# Side-chain replacements in a nanobody against an Hpt domain-containing protein

The target was an Hpt domain-containing protein from Acetobacteraceae.

Target sequence: MYDRSQGANSPVFQPGREPSAMPNDQAFLATRHGPVLAGLCADELRERHPRIQAAAAAGDFRGLQAEAHALRGVAANFGLGVLAEDLLALETAARQSDADRLRSLLGRLPDEVAKALTALGQNKP

Starting nanobody, numbered sequentially along the chain: QLQLVESGGGLVQAGGSMRLSCAASRNIELYAMGWHRQAPGKQRELVAKIKKDSPTYADSVKGRFTISRDNTKNTVYLQMNSLKVEDTAVYYCAAENLVTEETYWGQGTQVTVSS

In silico complex, binder last:
Amino acid sequence: MYDRSQGANSPVFQPGREPSAMPNDQAFLATRHGPVLAGLCADELRERHPRIQAAAAAGDFRGLQAEAHALRGVAANFGLGVLAEDLLALETAARQSDADRLRSLLGRLPDEVAKALTALGQNKP
Amino acid sequence: QLQLVESGGGLVQAGGSMRLSCAASRNIELYAMGWHRQAPGKQRELVAKIKKDSPTYADSVKGRFTISRDNTKNTVYLQMNSLKVEDTAVYYCAAENLVTEETYWGQGTQVTVSS
């Protein structure tokens, strides 16, 4: 059958049904960014999260602040709003030398990263 | 990893004074810094601890010893006045990471108080 470009110029039918334009959060993130970009985001999460934890263990809180800042940018670019907010809080607590808040946020961070990986369709380590 | 190096120990007469220093390899603001001591045949005991700017002292040294810190120099100090023979011990600098709760120790410096 030859090219259907003439069919693209045919009179437009008003569709009687429309698919949902808003997938659930997990499917929406995977659809919006595609599997390659979601994979690259997941790689950044898997790489930088351990650096944050290692910086805390080494007492390198300037380094922790820098890694949290960088990962927050990645999280925000991929629509991972909850994770981005938690990373902002972590960055702020480091800047303020708030040890109790740092400890609390660092304790929660593995679960929040796991949730983000799930949202990207990338929950394998 | 945080490294701690004590200095300032040695021999001193009873009633005298001595100042110990502990230099840290990294910023100490998010650490609780302290001094412990161990006399021969005894358990290591806390002498003084400072969390932020809030010092705490063992009863046996209160009023005679003062702990202080200079975060800009990554250094903690123990000023020891009115020294007694009973203060003779190896003094260890300790740092507790307030975020991870891990503790790091120096190698210790000998303080000997002679009568």
């Amino acid at each position: 059958m030859y090219d259907r470009s003439q069919g693209a110029n045919s009179p437009v039918f008003q569709p009687g049904r429309e698919p949902s334009a808003m997938p659930n959060d997990q499917a929406f993130l995977a659809t919006r960014h595609g599997p390659v970009l979601a994979g690259l985001c997941a790689d950044e999460l898997r790489e930088r999260h351990p650096r944050i934890q290692a910086a805390a263990a080494a007492g390198d809180f300037r380094g922790l602040q820098a890694e949290a800042h960088a990962l927050r940018g990645v999280a925000a670019n991929f629509g991972l709003g909850v994770l981005a907010e938690d990373l902002l809080a972590l960055e702020t607590a480091a800047r303020q030398s708030d040890a109790d808040r740092l400890r609390s946020l660092l304790g929660r961070l593995p679960d929040e990263v796991a949730k983000a990986l799930t949202a990207l369709g990338q929950n394998k380590p | 990893q945080l490294q701690l190096v004590e200095s300032g120990g040695g021999l001193v007469q009873a009633g005298g004074s001595m100042r110990l220093s502990c230099a840290a390899s990294r910023n100490i603001e998010l650490y609780a810094m302290g001094w412990h001591r161990q006399a021969p045949g005894k358990q290591r005991e806390l002498v003084a601890k400072i969390k932020k700017d809030s010092p705490t002292y063992a009863d046996s040294v209160k009023g005679r010893f003062t702990i202080s810190r200079d975060n800009t120099k990554n250094t903690v100090y123990l000023q020891m006045n009115s020294l007694k023979v009973e203060d003779t011990a190896v003094y260890y600098c300790a740092a507790e990471n307030l975020v991870t709760e891990e503790t790091y120790w120096g190698q210790g410096t000998q303080v000997t108080v002679s009568s």

All structures and effects on binding described here were computed, and none was measured.

## 1. L98Q

In the starting design, which served as the first lead, CDR3 residue L98 rested against target A99 and hydrogen-bonded through its backbone to target R103. With glutamine in its place, the mutant was expected to be a far weaker binder, and the replacement was dropped.

No reliable model of the complex emerged. Glutamine offers the same backbone groups as leucine, so the cost probably came from the polar side chain, which may have weakened the packing or altered the loop's shape.

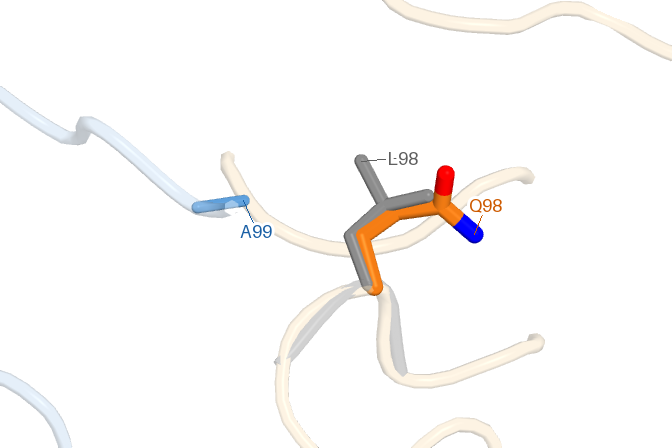
L98Q beside target A99, with the old side chain in gray, the new one in orange and the target in blue. The close-ups each come from a single predicted structure, whose polar contacts are dashed; the description keeps to bonds found in a majority of the models.

## 2. V99Y

Tyrosine replaced V99, a CDR3 residue nestled among target F61, A99 and L102. This mutant was expected to bind much more weakly than the current lead and was set aside.

Its position on the target could not be established. A plausible explanation was that a hydrophobic patch suited to a compact valine had no room for a large ring with a polar tip.

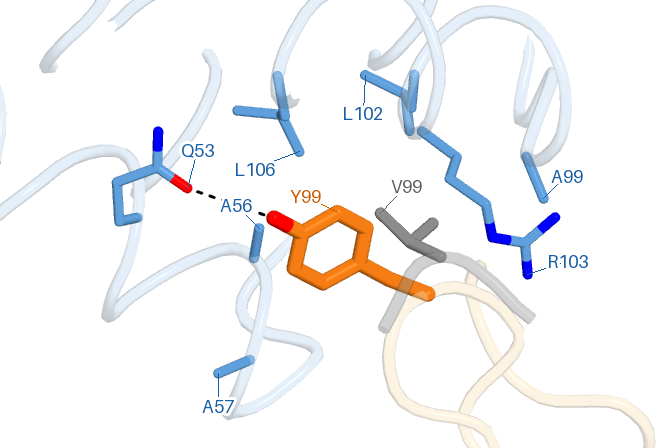
V99Y among target residues including A56, A99, L102 and R103.

## 3. V99I/E101S

Two CDR3 residues changed together: V99, which touched target F61, A99 and L102, and E101, which formed a salt bridge with target R103. A far weaker binder was expected, and the current lead stood.

The modelled complex was too uncertain to show new contacts. Serine removed the charge needed for the salt bridge, while isoleucine added bulk at the hydrophobic patch, but this mutant alone could not separate their effects.

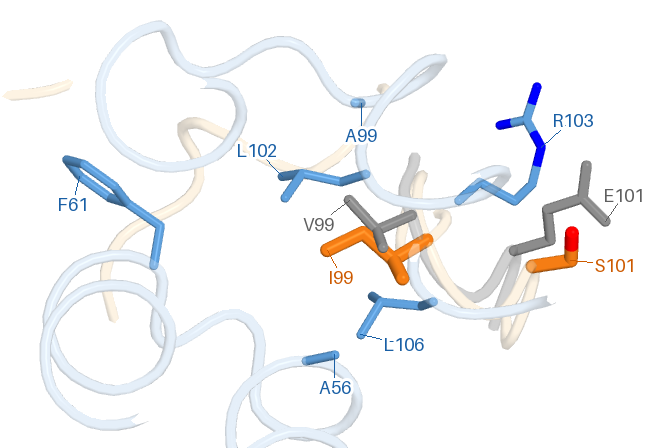
V99I/E101S with nearby target residues including F61, A99, L102 and R103.

## 4. T100F

T100 in CDR3 lay against target A56 and was exchanged for phenylalanine. The result was expected to be a much weaker binder than the current lead, so threonine stayed.

No dependable binding arrangement was found. The ring may have been too large for a position so close to the target helix.

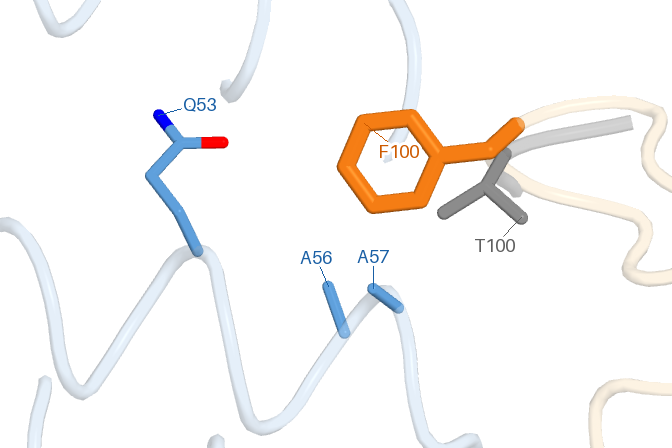
T100F next to target Q53, A56 and A57.

## 5. V99I

Isoleucine was next tried alone in place of binder V99, the partner of target F61, A99 and L102. The mutant was expected to be a far weaker binder and was not kept.

It could not be placed on the target with confidence. Isoleucine preserves valine's hydrophobicity and branching and adds just one carbon, which suggested a tight limit on size. This replacement could also have accounted for mutant 3, leaving the value of the binder's E101 salt bridge unresolved.

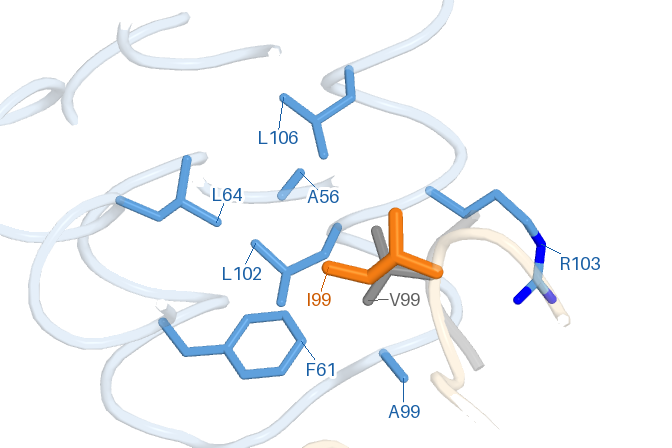
V99I surrounded by target residues including F61, L64, A99 and L102.

## 6. K52Y

In CDR2, K52 only grazed target S97. Replacing it with tyrosine gave a mutant expected to bind about as strongly as the current lead, which was retained.

The tyrosine hydrogen-bonded to the backbone of target S97 and A99. These bonds brought no evident gain, perhaps because polar groups at an interface must first give up their bonds to water.

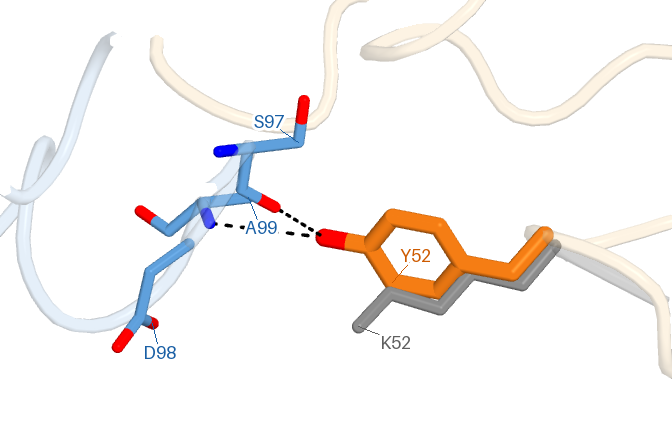
K52Y alongside target S97, D98 and A99.

## 7. L30F

Phenylalanine took the place of CDR1 residue L30, which contacted target F61, S97 and A99. The expectation was of a much weaker binder, and leucine remained.

The prediction gave no trustworthy view of the new interface. Binder L30 shared its hydrophobic patch with binder V99, and a broad, rigid ring may have crowded the place where the two loops met the target.

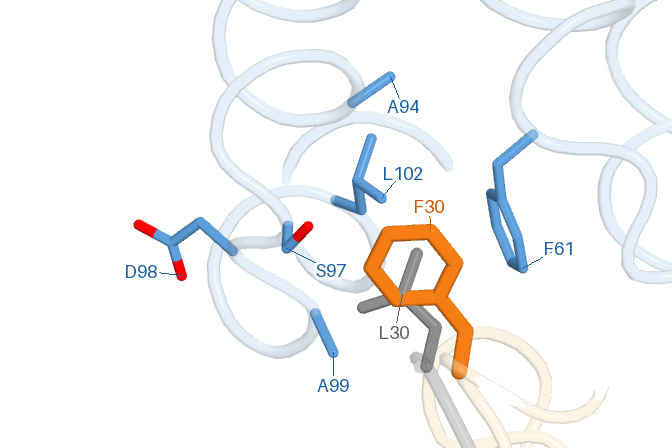
L30F facing target residues including F61, S97, A99 and L102.

## 8. R26N/V99E

R26 in CDR1 lay along target G59 and D60, forming a salt bridge with D60 and a hydrogen bond to the backbone of target A58. It became asparagine, while binder V99, against target F61, A99 and L102, became glutamate. The pair was expected to make a far weaker binder, and neither replacement was adopted.

The binding geometry was left unresolved. Losing the salt bridge and putting a charge into a hydrophobic patch were both plausible causes.

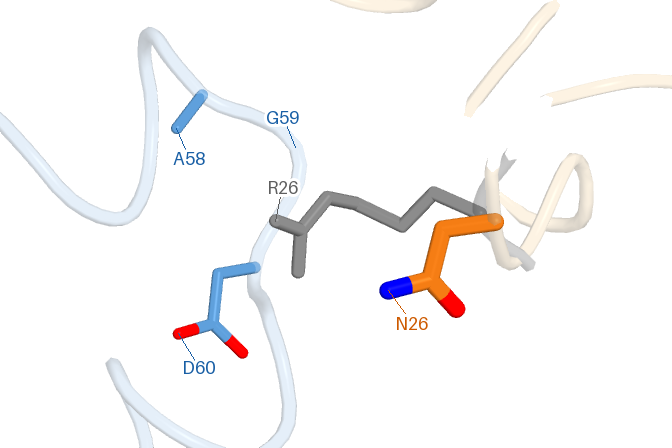
R26N near target A58, G59 and D60, with the mutant laid onto the earlier design's pose.

## 9. R26H

Binder R26 was then changed alone, with histidine replacing the side chain that reached target A58, G59 and D60. This mutant was expected to be a weaker binder, so the current lead was unchanged.

Its contacts could not be assigned reliably. Histidine is shorter than arginine and mostly uncharged at neutral pH, which probably made it a poorer partner for the carboxylate of target D60.

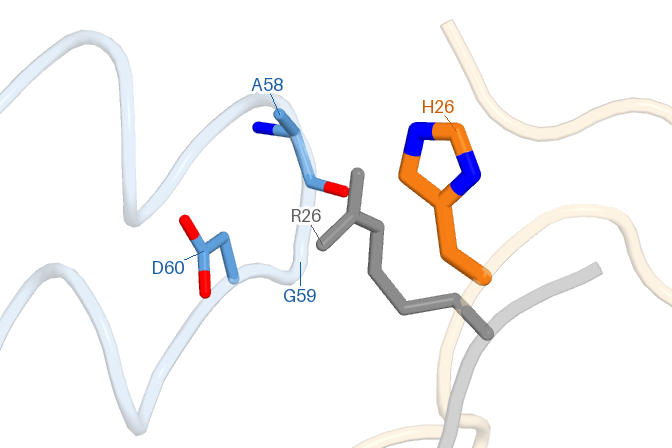
R26H beside target A58, G59 and D60.

## 10. Y31F

CDR1 residue Y31 leaned on G59 in a target loop, and replacement with phenylalanine removed only its hydroxyl group. The mutant was expected to be a stronger binder and became the current lead.

The ring still touched target G59 and now reached target F61, as did binder N97. Framework residue L2 gained a backbone-to-backbone hydrogen bond with target A58. In exchange, binder R26 lost its contacts with target A58 and G59, and binder L98 no longer touched target A99. A wholly nonpolar ring probably settled more easily beside target F61, although the surrounding adjustments may also have contributed.

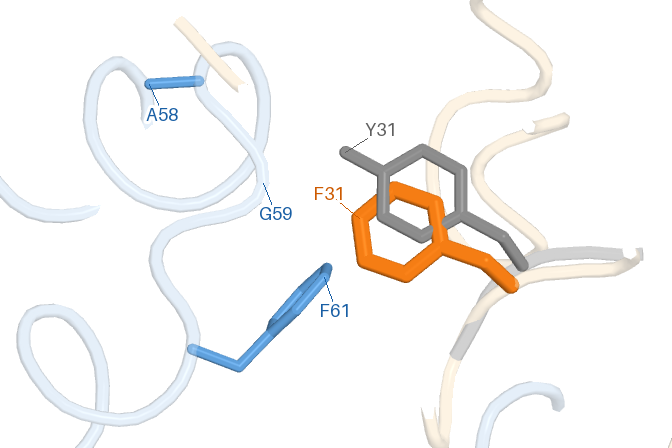
Y31F with target A58, G59 and F61.

## 11. K52G/T100V

On the Y31F background, glycine replaced binder K52, which had no persistent contact with the target, and valine replaced binder T100, which touched target A56. A far stronger binder was expected, and both replacements joined Y31F in the current lead.

Binder G52 made no lasting contact, and V100 still met target A56. Binder Y104 gained packing against target A58 and a hydrogen bond to the backbone of target G59. Valine has nearly the shape of threonine, with a methyl in place of the hydroxyl, and may have better suited the nonpolar alanine. Glycine may instead have helped by relaxing CDR2. Neither was tried alone, so the credit could not be divided.

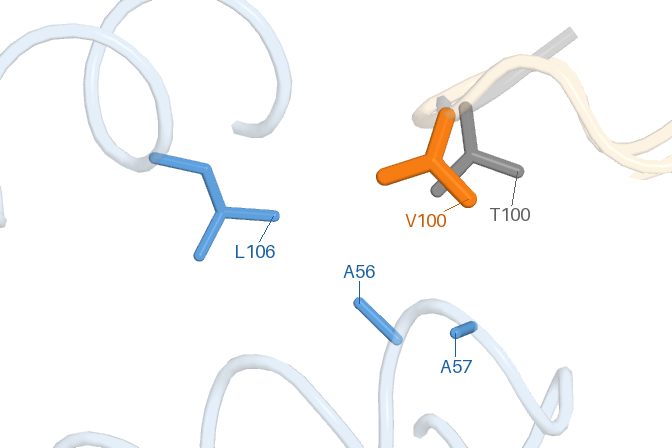
T100V near target A56, A57 and L106.

## 12. V99L

In the new lead, binder V99 still sat among target F61, A99 and L102. With leucine there, the mutant was expected to be a weaker binder and was not carried forward.

The nanobody shifted on the target. Leucine kept contact with target L102 but traded F61 and A99 for A56, R103 and L106. Binder R26 left target D60, losing its salt bridge, and bonded to the backbone of target A58 and G59. Binder L2 lost its hydrogen bond to target A58, while binder E29 came against target F61. The longer side chain apparently could not fit where valine had, and displaced the rest of the interface.

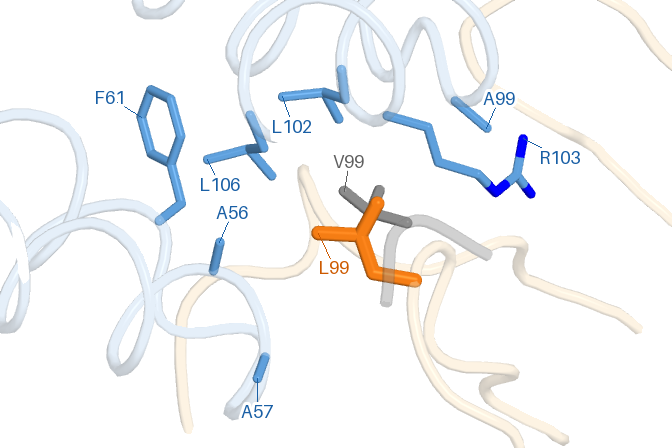
V99L amid target residues including A56, F61, A99, L102, R103 and L106.

## 13. L30I/Y104A

Isoleucine replaced binder L30, which in the current lead touched target F61, S97, A99 and L102. Alanine replaced CDR3 residue Y104, which lay against target A58 and hydrogen-bonded to the backbone of target A57 and G59. Expected to be a much weaker binder, this mutant was discarded.

Binder I30 kept the leucine's contacts except that with target L102, and A104 had no stable hold on the target. Binder V100 picked up a contact with target A57. Removal of the tyrosine's ring and hydrogen bonds seemed the likelier cause, but the altered branching at position 30 could not be excluded.

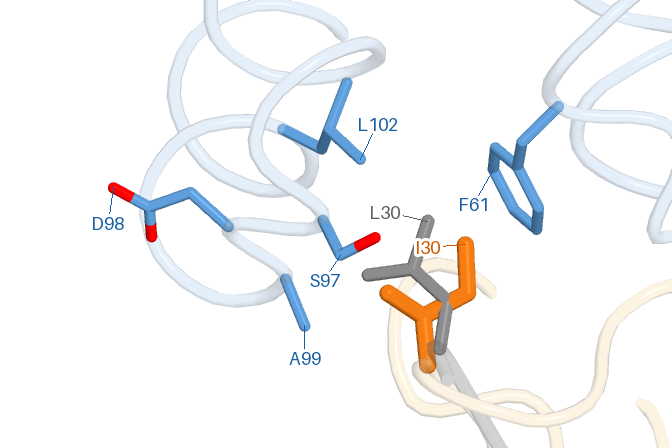
L30I with target F61, S97, D98, A99 and L102.

## 14. L30Y/F31I

Adjacent CDR1 residues were replaced: L30, in contact with target F61, S97, A99 and L102, and F31, in contact with target G59 and F61. The mutant was expected to bind far more weakly than the current lead, which kept both residues.

No convincing complex was obtained. Tyrosine may have crowded position 30, as was suspected of phenylalanine, and isoleucine may have covered the target's glycine less well than a flat ring.

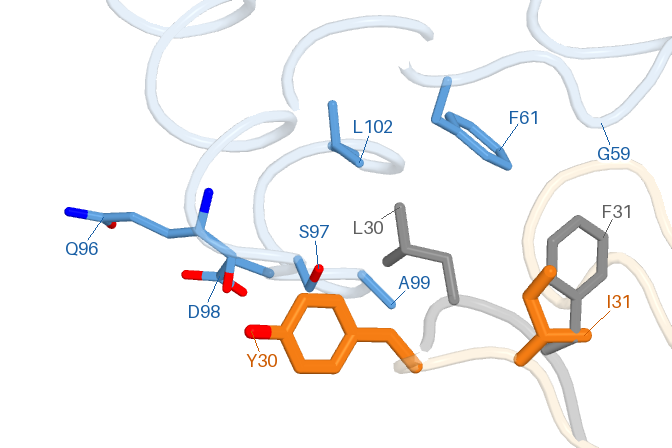
L30Y/F31I laid onto the earlier design's pose, near target residues including G59, F61, S97 and A99.

## 15. N97D/Y104F

N97 in CDR3 touched target F61 and hydrogen-bonded to the backbone of target A56. It became aspartate, while binder Y104, which touched target A58 and bonded to the backbone on either side, became phenylalanine. Together they were expected to yield a far weaker binder, and neither was retained.

The mutant's placement was uncertain. Both replacements removed side-chain hydrogen-bond donors, so either could have left a target backbone carbonyl without a partner. Aspartate's negative charge may have added to the cost.

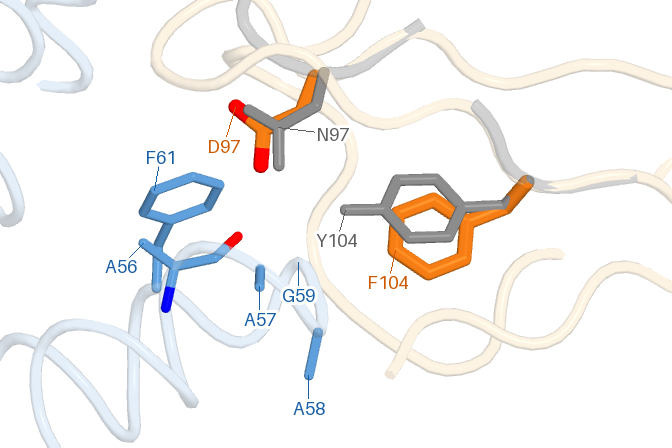
N97D/Y104F laid onto the earlier design's pose, with target A56, A57, A58, G59 and F61.

## 16. E29D/V99I

CDR1 residue E29, which both rested on and hydrogen-bonded to target S97, was shortened to aspartate. Binder V99, against target F61, A99 and L102, was enlarged to isoleucine. A much weaker binder was expected, and the current lead stayed in place.

Binder D29 kept the hydrogen bond but lost the packing, while I99 touched the same residues as valine had. Elsewhere, binder L30 lost contact with target L102, and binder Y104 lost its bond to target G59. Given mutant 5, isoleucine may have pushed its neighbors away from the target, though the shorter acid could have shared the blame.

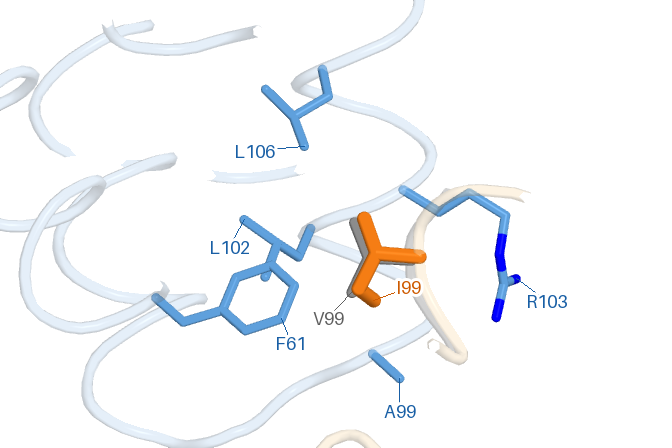
V99I beside target F61, A99, L102, R103 and L106.

## 17. V99M/V100I

Methionine replaced binder V99, which contacted target F61, A99 and L102, and isoleucine replaced binder V100, which contacted target A56. The mutant was expected to be a far weaker binder than the current lead and was not adopted.

No secure model of its contacts resulted. Both side chains stayed hydrophobic but grew, so crowding was a reasonable inference, particularly at position 99.

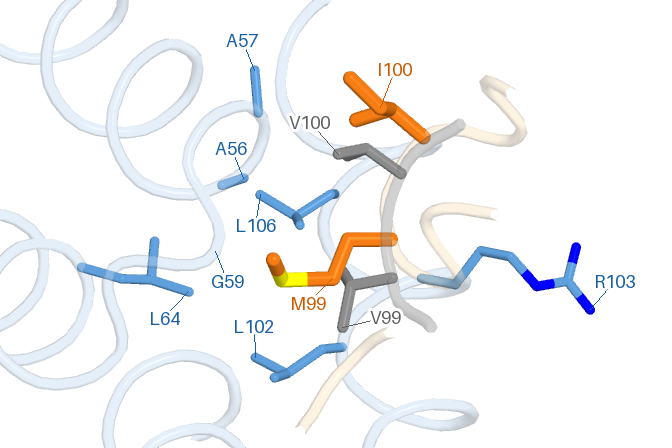
V99M/V100I among target residues including A56, A57, L102 and L106.

## The final design and what the target favored

The best design overall was mutant 11, carrying Y31F/K52G/T100V. It was expected to be a far stronger binder than the starting nanobody, and its interface was predicted with confidence.

Final sequence: QLQLVESGGGLVQAGGSMRLSCAASRNIELFAMGWHRQAPGKQRELVAKIKGDSPTYADSVKGRFTISRDNTKNTVYLQMNSLKVEDTAVYYCAAENLVVEETYWGQGTQVTVSS

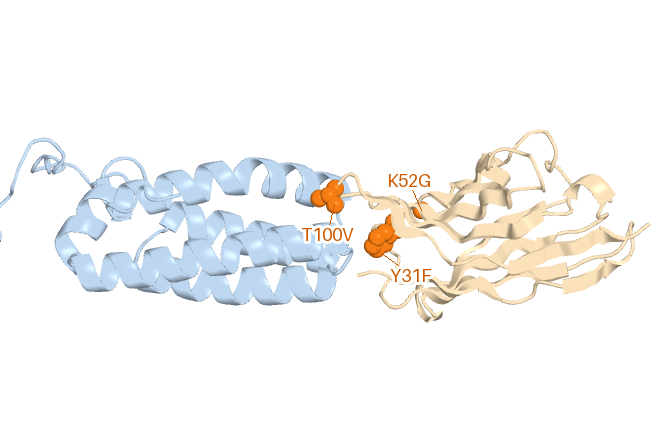
The final complex, with the target in pale blue, the binder in pale orange and the Y31F/K52G/T100V replacements as orange spheres.

The predictions favored closely fitted nonpolar side chains on the patch formed by target F61, A99 and L102. Binder L30 and V99 covered it, and every mutant that changed either was expected to bind more weakly. Beside them, phenylalanine was preferred to tyrosine at binder position 31, against target G59 and F61. A small residue suited binder position 100, against target A56, although the benefit of valine there was seen only together with glycine at position 52.

Around this core, the favored design kept polar groups with particular partners: binder R26 with target D60, binder E29 with target S97, and the donors of binder N97 and Y104 with the target backbone at A56, A57 and G59. The evidence for E29, N97 and Y104 came only from paired replacements. The backbones of binder L2 and L98 bonded to target A58 and R103, respectively, and leucine was much preferred to glutamine at position 98.

The predictions argued against aromatic rings at binder positions 30, 99 and 100, against giving up the arginine at position 26, and probably against removing the donors that faced the target backbone. Most consistently, they disfavored anything larger than valine at binder position 99, even by a single carbon.